# A nanobody against an Oenococcus DUF2187 protein

A glutamate on one strand of the DUF2187 domain-containing protein from Oenococcus sits where the CDR loops of the starting nanobody converge. The structures and binding effects described here are all computed, and only experiments could confirm them.

Target: MPLKPNELAEQNSRFRVGDVLLAEPYGGLQHPITGQVERIYEHSLLIEITDNQKDDQITVTEMNHRAVVPMDSVEIIKRGPKPKKTETDDDA

Starting nanobody: QVQLQESGGGLVQPGGSLRLSCAASGSGIKFRSMGWYRQDPGKGRELVALIFKSGSTYYAGSVKGRFTISRDNAKNTVYLEMSSLKPEDTAVYYCNAPGRDSRGVSESFWGQGTQVTVSS

This is the structural model for those sequences.
Amino acid sequence: MPLKPNELAEQNSRFRVGDVLLAEPYGGLQHPITGQVERIYEHSLLIEITDNQKDDQITVTEMNHRAVVPMDSVEIIKRGPKPKKTETDDDA
Amino acid sequence: QVQLQESGGGLVQPGGSLRLSCAASGSGIKFRSMGWYRQDPGKGRELVALIFKSGSTYYAGSVKGRFTISRDNAKNTVYLEMSSLKPEDTAVYYCNAPGRDSRGVSESFWGQGTQVTVSS
Repeated sequence: MPLKPNELAEQNSRFRVGDVLLAEPYGGLQHPITGQVERIYEHSLLIEITDNQKDDQITVTEMNHRAVVPMDSVEIIKRGPKPKKTETDDDA
Repeated sequence: QVQLQESGGGLVQPGGSLRLSCAASGSGIKFRSMGWYRQDPGKGRELVALIFKSGSTYYAGSVKGRFTISRDNAKNTVYLEMSSLKPEDTAVYYCNAPGRDSRGVSESFWGQGTQVTVSS
């Protein structure tokens, strides 16, 4: 069954684990950070920080390279891969 | 509904400078993040710089200190000032406005691209 328009919009705009995000700075961070989604909450995301500016290096280390960021303060810059199940079984 | 048009590309020598412009038209564009991606021959598109709707800016590590993104809200235009250009900056540069339509479906708008060539 096809999804309703609202459900399709949520699926198309929904975050998935593995998405790479660019997040606005807040808290102790001075600059935007790049991170990969580890967990998805109702209005926020747990990300592992994968790129940051030097001025934030100490702060990022103190955060153990993880941040909880609001969904409305990020942009998806690369979609995470879906689990791959495309291998054909009948190959000669 | 949202249209983006890039300009300012061209051929420059290594160490040279260029200023790309992205003129945007359509409702709501003032309140969206805007970014520049580039596509190298044989590779996918990569994010180069992004300016959030708040005005915060991001730069890829390979261009930090050399490129500057800015926005002129009065003209609905986003700029990418590129300096100290290197041959590896050769690419088609695309302006991008990420977002969702009125139905909530993910909808990114892209320009047609402008070629930047840094001859070696």

Numbering is sequential along each chain, with no antibody scheme. That glutamate, target E75, takes a hydrogen bond from binder S33 and touches binder L50, F52 and P98. Beside it, CDR2 covers target L22 and P32, while framework L47 rests on target I77. Each variant adds one mutation to the current lead, the best design so far, and is compared with it.

## The loops around target E75

S33I, in CDR1, comes out far behind in the prediction. Isoleucine cannot make the serine's hydrogen bond to target E75, and lies against target S73 and V74 in a shifted pose. Binder Y37 now bonds to E75 and binder R32 pairs with target E24, but that apparently does not compensate, and binder S54 loses its own bond to E24.

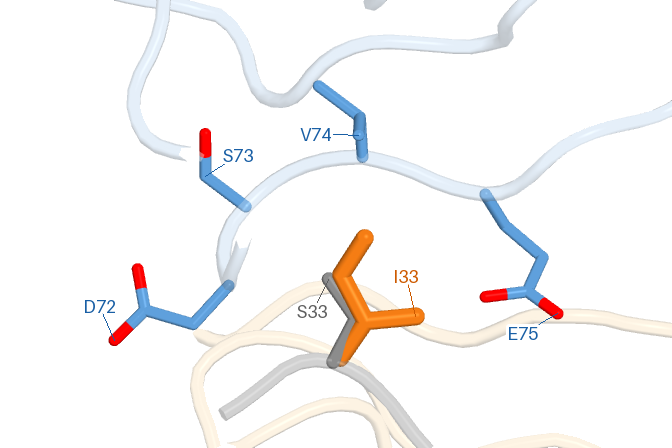
S33I near target D72, S73, V74 and E75, with the old binder laid onto the new pose (old side chain gray, new orange, target blue). Only one of the repeated predictions is pictured each time, with dashes for its possible hydrogen bonds; the text counts only contacts that most of the models share.

F52Q, in CDR2, also falls far behind. The phenylalanine spans target L22, A23, E24, P32 and E75, whereas with glutamine the nanobody cannot be placed reliably. A flexible amide is probably a poor substitute for a ring on this partly hydrophobic surface.

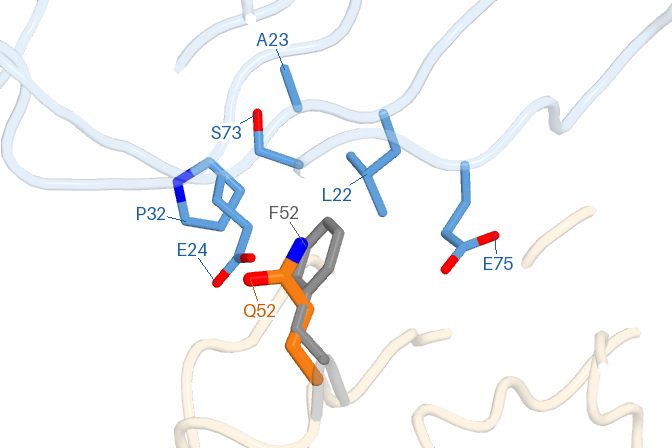
F52Q laid onto the earlier pose, with target L22, A23, E24, P32, S73 and E75.

With P98I, in CDR3, the design trails the starting nanobody. Isoleucine leans on target E75 as proline does, so the contacts leave the loss unexplained.

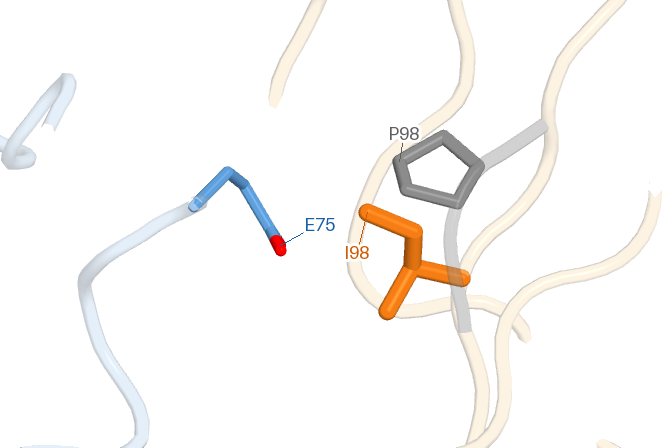
P98I beside target E75.

## Further along CDR3

S106D comes out ahead in the prediction and becomes the current lead. The serine has no consistent partner, while aspartate forms a salt bridge with R14 in a target loop. That charge pairing is the likely gain, although the pose also shifts, bringing binder R32 against target E75 and binder F52 against target V74.

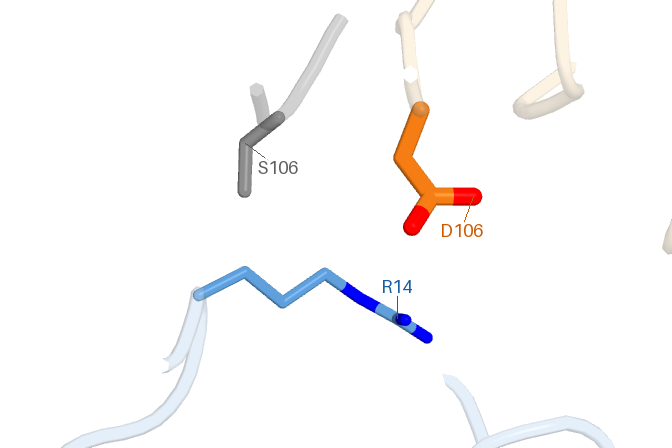
S106D and target R14, with the old binder laid onto the new pose.

## CDR2 over target L22, E24 and P32

F52Y lands far behind the current lead. Phenylalanine here covers target L22, A23, E24, P32 and V74, and adding just a hydroxyl leaves no trustworthy pose. There may be neither room nor a hydrogen-bond partner for that oxygen.

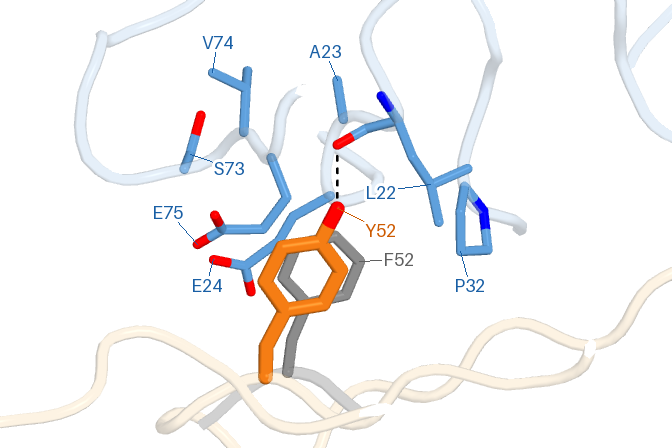
F52Y among target L22, A23, E24, P32, S73, V74 and E75.

S54R finishes about level and is not kept. Arginine might be expected to pair with target E24, but it only grazes it, and the serine's hydrogen bond is gone. Binder S56 settles onto target P25 and P32, perhaps offsetting the loss.

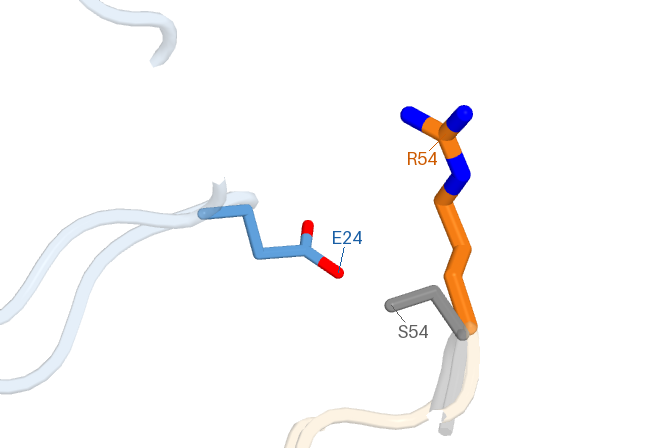
S54R beside target E24.

Y58W leaves the prediction essentially unchanged, so tyrosine stays. The larger ring keeps the contact with target L22 and extends to target P32, but the extra coverage seems to bring no net benefit.

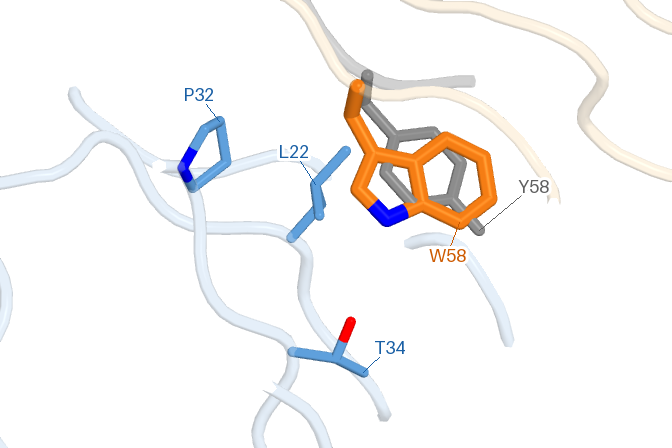
Y58W with target L22, P32 and T34.

F52S drops far behind. Serine is much too small to replace the ring across target L22, P32 and their neighbours, and no dependable pose emerges. Lost hydrophobic packing is the simplest reading.

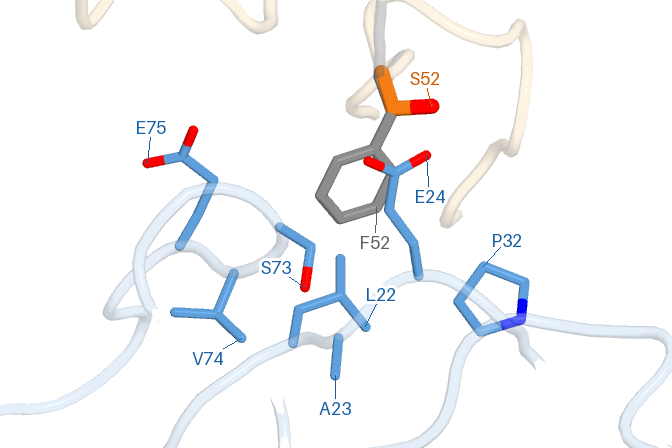
F52S laid onto the earlier pose, with target L22, A23, E24, P32, S73, V74 and E75.

The prediction puts S54D far behind as well. A hydroxyl that bonds to target E24 becomes a carboxylate close to that same acid. Binder S56 gains the contacts it makes in the arginine variant, which also loses the hydrogen bond yet stays level, so charge repulsion is the likely cause.

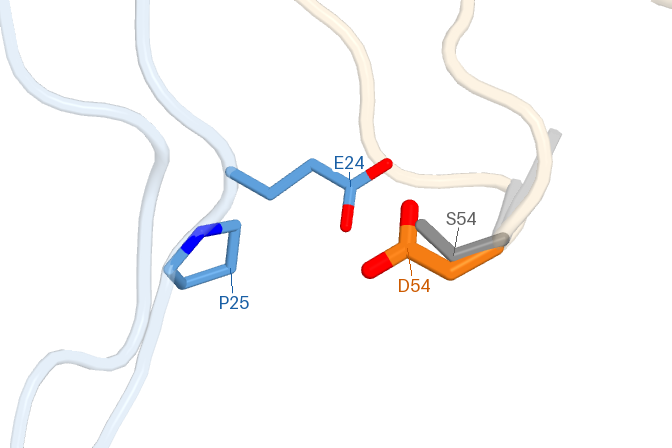
S54D near target E24 and P25.

F52H trails by a wide margin. Histidine keeps a flat ring, but a smaller and more polar one, and the defined fit over target L22 and P32 gives way to an uncertain pose. Aromaticity alone does not appear sufficient.

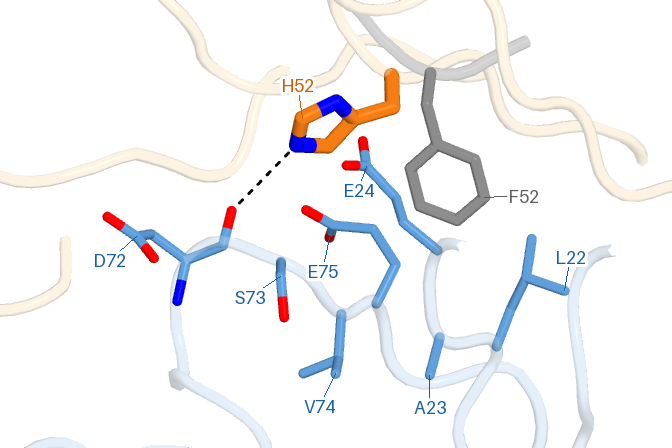
F52H with target L22, A23, E24, D72, S73, V74 and E75.

L50Y comes out far behind. Tyrosine retains the leucine's contacts with target L22 and E75 and even adds a hydrogen bond to E75. Elsewhere, binder R32 loses its packing against target D72 and E75, and binder R100 replaces it near the like-charged target R14. The bulkier side chain may disturb its neighbours more than a new bond can repay.

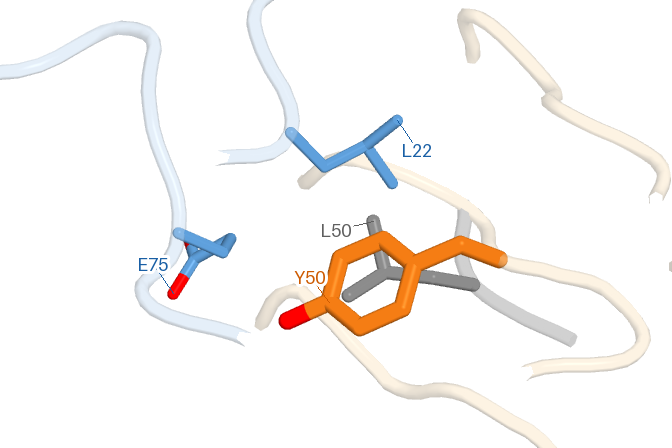
L50Y against target L22 and E75.

With F52W, the design again ends far behind. Tryptophan still covers target L22, A23, E24 and P32, but it gives up V74, and binder R32 comes away from target D72. Together with the other substitutions here, this suggests a site sensitive to both shape and polarity.

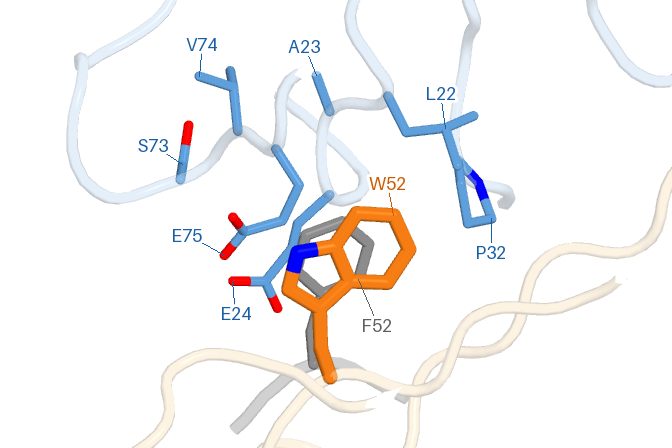
F52W among target L22, A23, E24, P32, S73, V74 and E75.

## CDR3 and CDR1 along target V74 and E75

P98A moves ahead in the prediction and joins S106D in the current lead. Alanine scarcely reaches target E75, which proline rests against, so the gains appear elsewhere. Binder R32 hydrogen-bonds to the backbone of target V74, binder F52 regains target E75, and binder S56 meets target P32. Since isoleucine here falls behind, a small side chain may let the neighbours seat better.

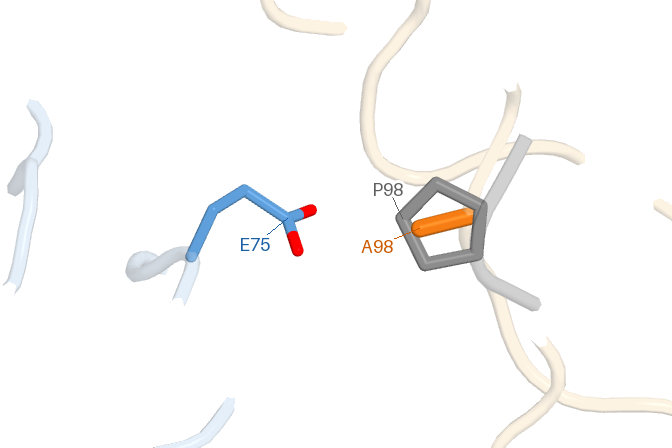
P98A beside target E75.

R32S, in CDR1, falls far behind this new lead. Arginine lies along target D72 and E75, forms a salt bridge with E75 and bonds to the V74 backbone. Serine offers only a hydrogen bond to E75, and binder F52 loses target A23. Those losses seem to outweigh any relief from removing a positive charge near target R14.

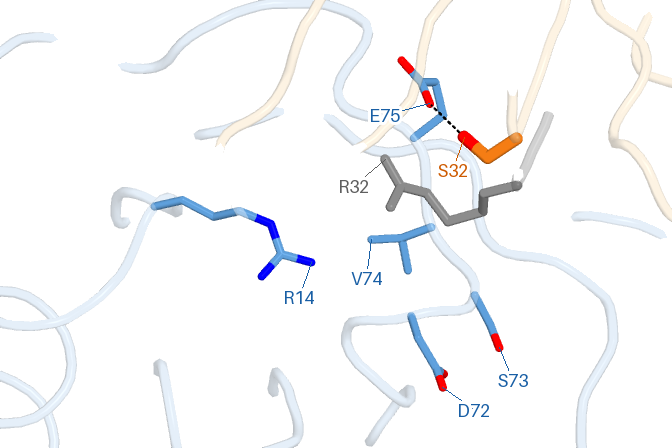
R32S with target R14, D72, S73, V74 and E75.

## The CDR2 rim and neighbouring CDR1

T57A runs level with the current lead and is not carried forward. Threonine and alanine both merely brush target P32, so there is probably little to gain or lose in the exchange.

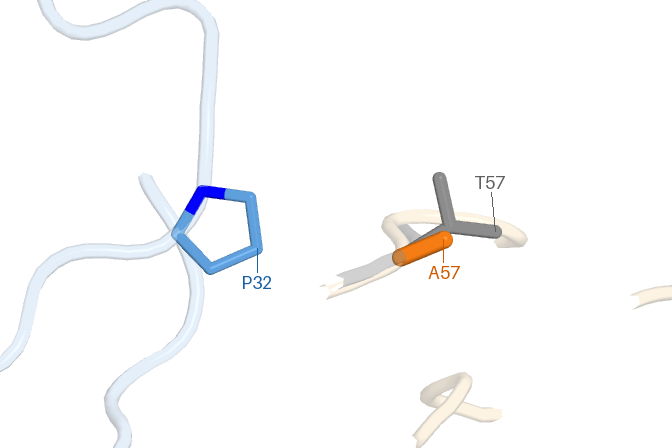
T57A near target P32.

K53R makes no appreciable difference, and lysine stays. Neither side chain engages the target consistently, and the charge is conserved.

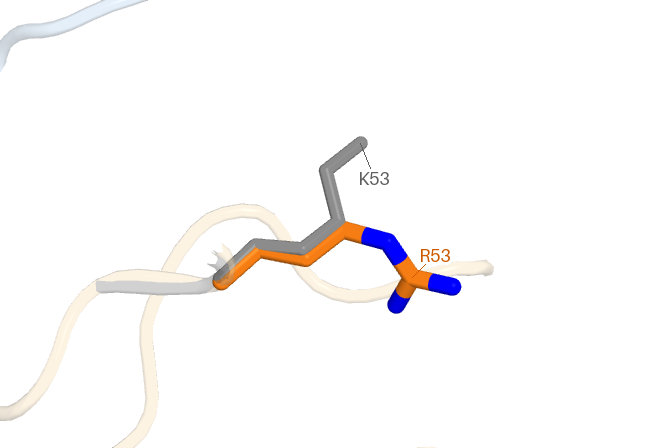
K53R, with no target residue close enough to draw.

S54A also ties in the prediction, leaving serine in place. Alanine gives up the hydrogen bond to target E24 and hardly contacts it, which suggests that this bond contributes little.

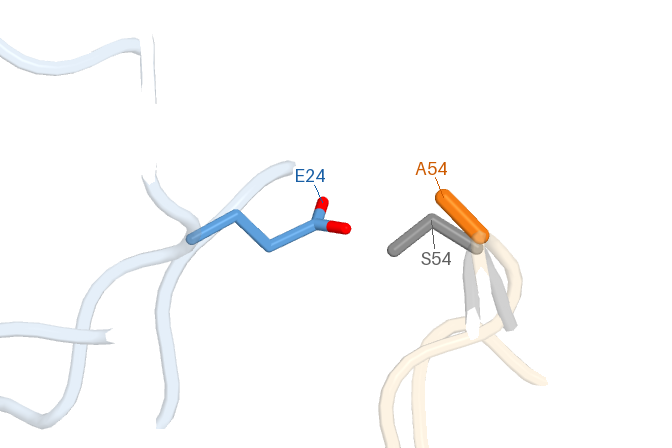
S54A beside target E24.

Back in CDR1, R32V comes out far behind. Valine only skims target D72 and V74, with neither the salt bridge to E75 nor the backbone hydrogen bond. With short polar and short nonpolar replacements both trailing, arginine's reach and charge look important.

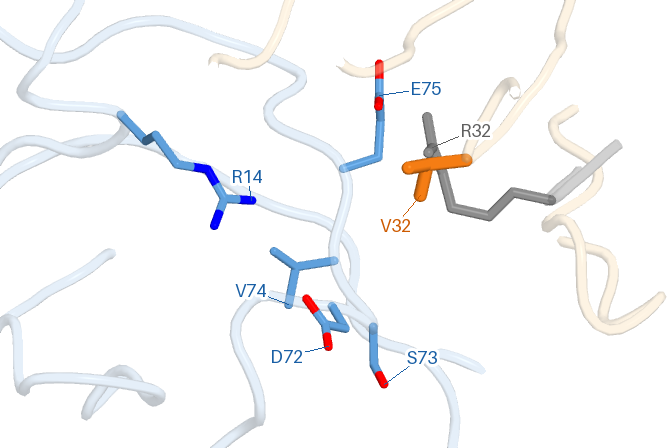
R32V with target R14, D72, S73, V74 and E75.

S54Y ends up behind the current lead. Tyrosine trades the hydrogen bond to target E24 for a glancing contact, but so do alanine and arginine without penalty. The contacts do not explain the difference, though a rigid ring may be harder to accommodate.

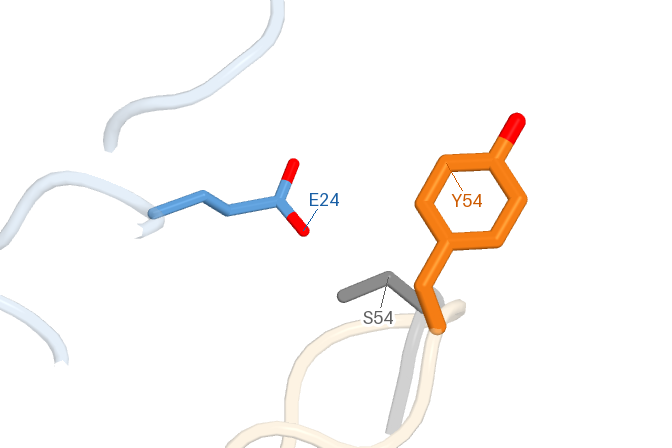
S54Y beside target E24.

## The whole interface

The best design carries S106D and P98A, and it comes out far ahead of the starting nanobody in the prediction, with a confidently modelled interface.

Final nanobody: QVQLQESGGGLVQPGGSLRLSCAASGSGIKFRSMGWYRQDPGKGRELVALIFKSGSTYYAGSVKGRFTISRDNAKNTVYLEMSSLKPEDTAVYYCNAAGRDSRGVDESFWGQGTQVTVSS

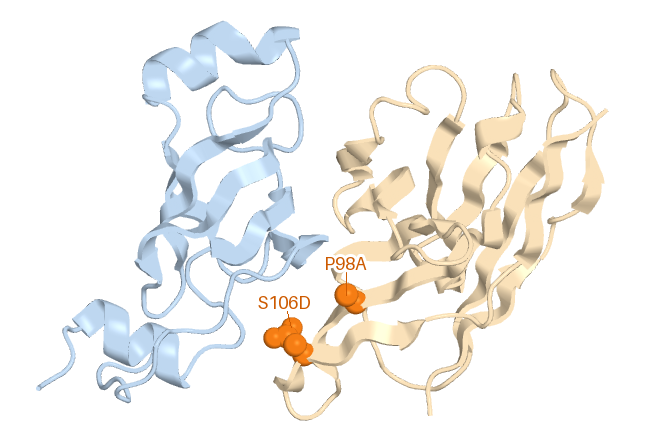
The final complex, with the target pale blue, the binder pale orange and the mutated side chains A98 and D106 as orange spheres.

The predictions favor a binder built around phenylalanine at 52, lying over target L22, P32 and V74, with polar partners for target E75 alongside. Those partners are serine at 33 and arginine at 32, which also reaches the V74 backbone. They further favor aspartate at 106 to pair with target R14, a small alanine at 98, and leucine over tyrosine at 50. Binder positions 53, 57 and 58 tolerate the modest changes tried, and 54 accepts serine, alanine or arginine.

The changes to avoid, on these predictions, are a more polar or larger replacement for F52, a short side chain at 32, isoleucine at 33 or 98, and tyrosine or especially aspartate at 54, opposite target E24. An extra hydrogen bond to E75, as tyrosine at 50 makes, is not favored when the packing around it is lost.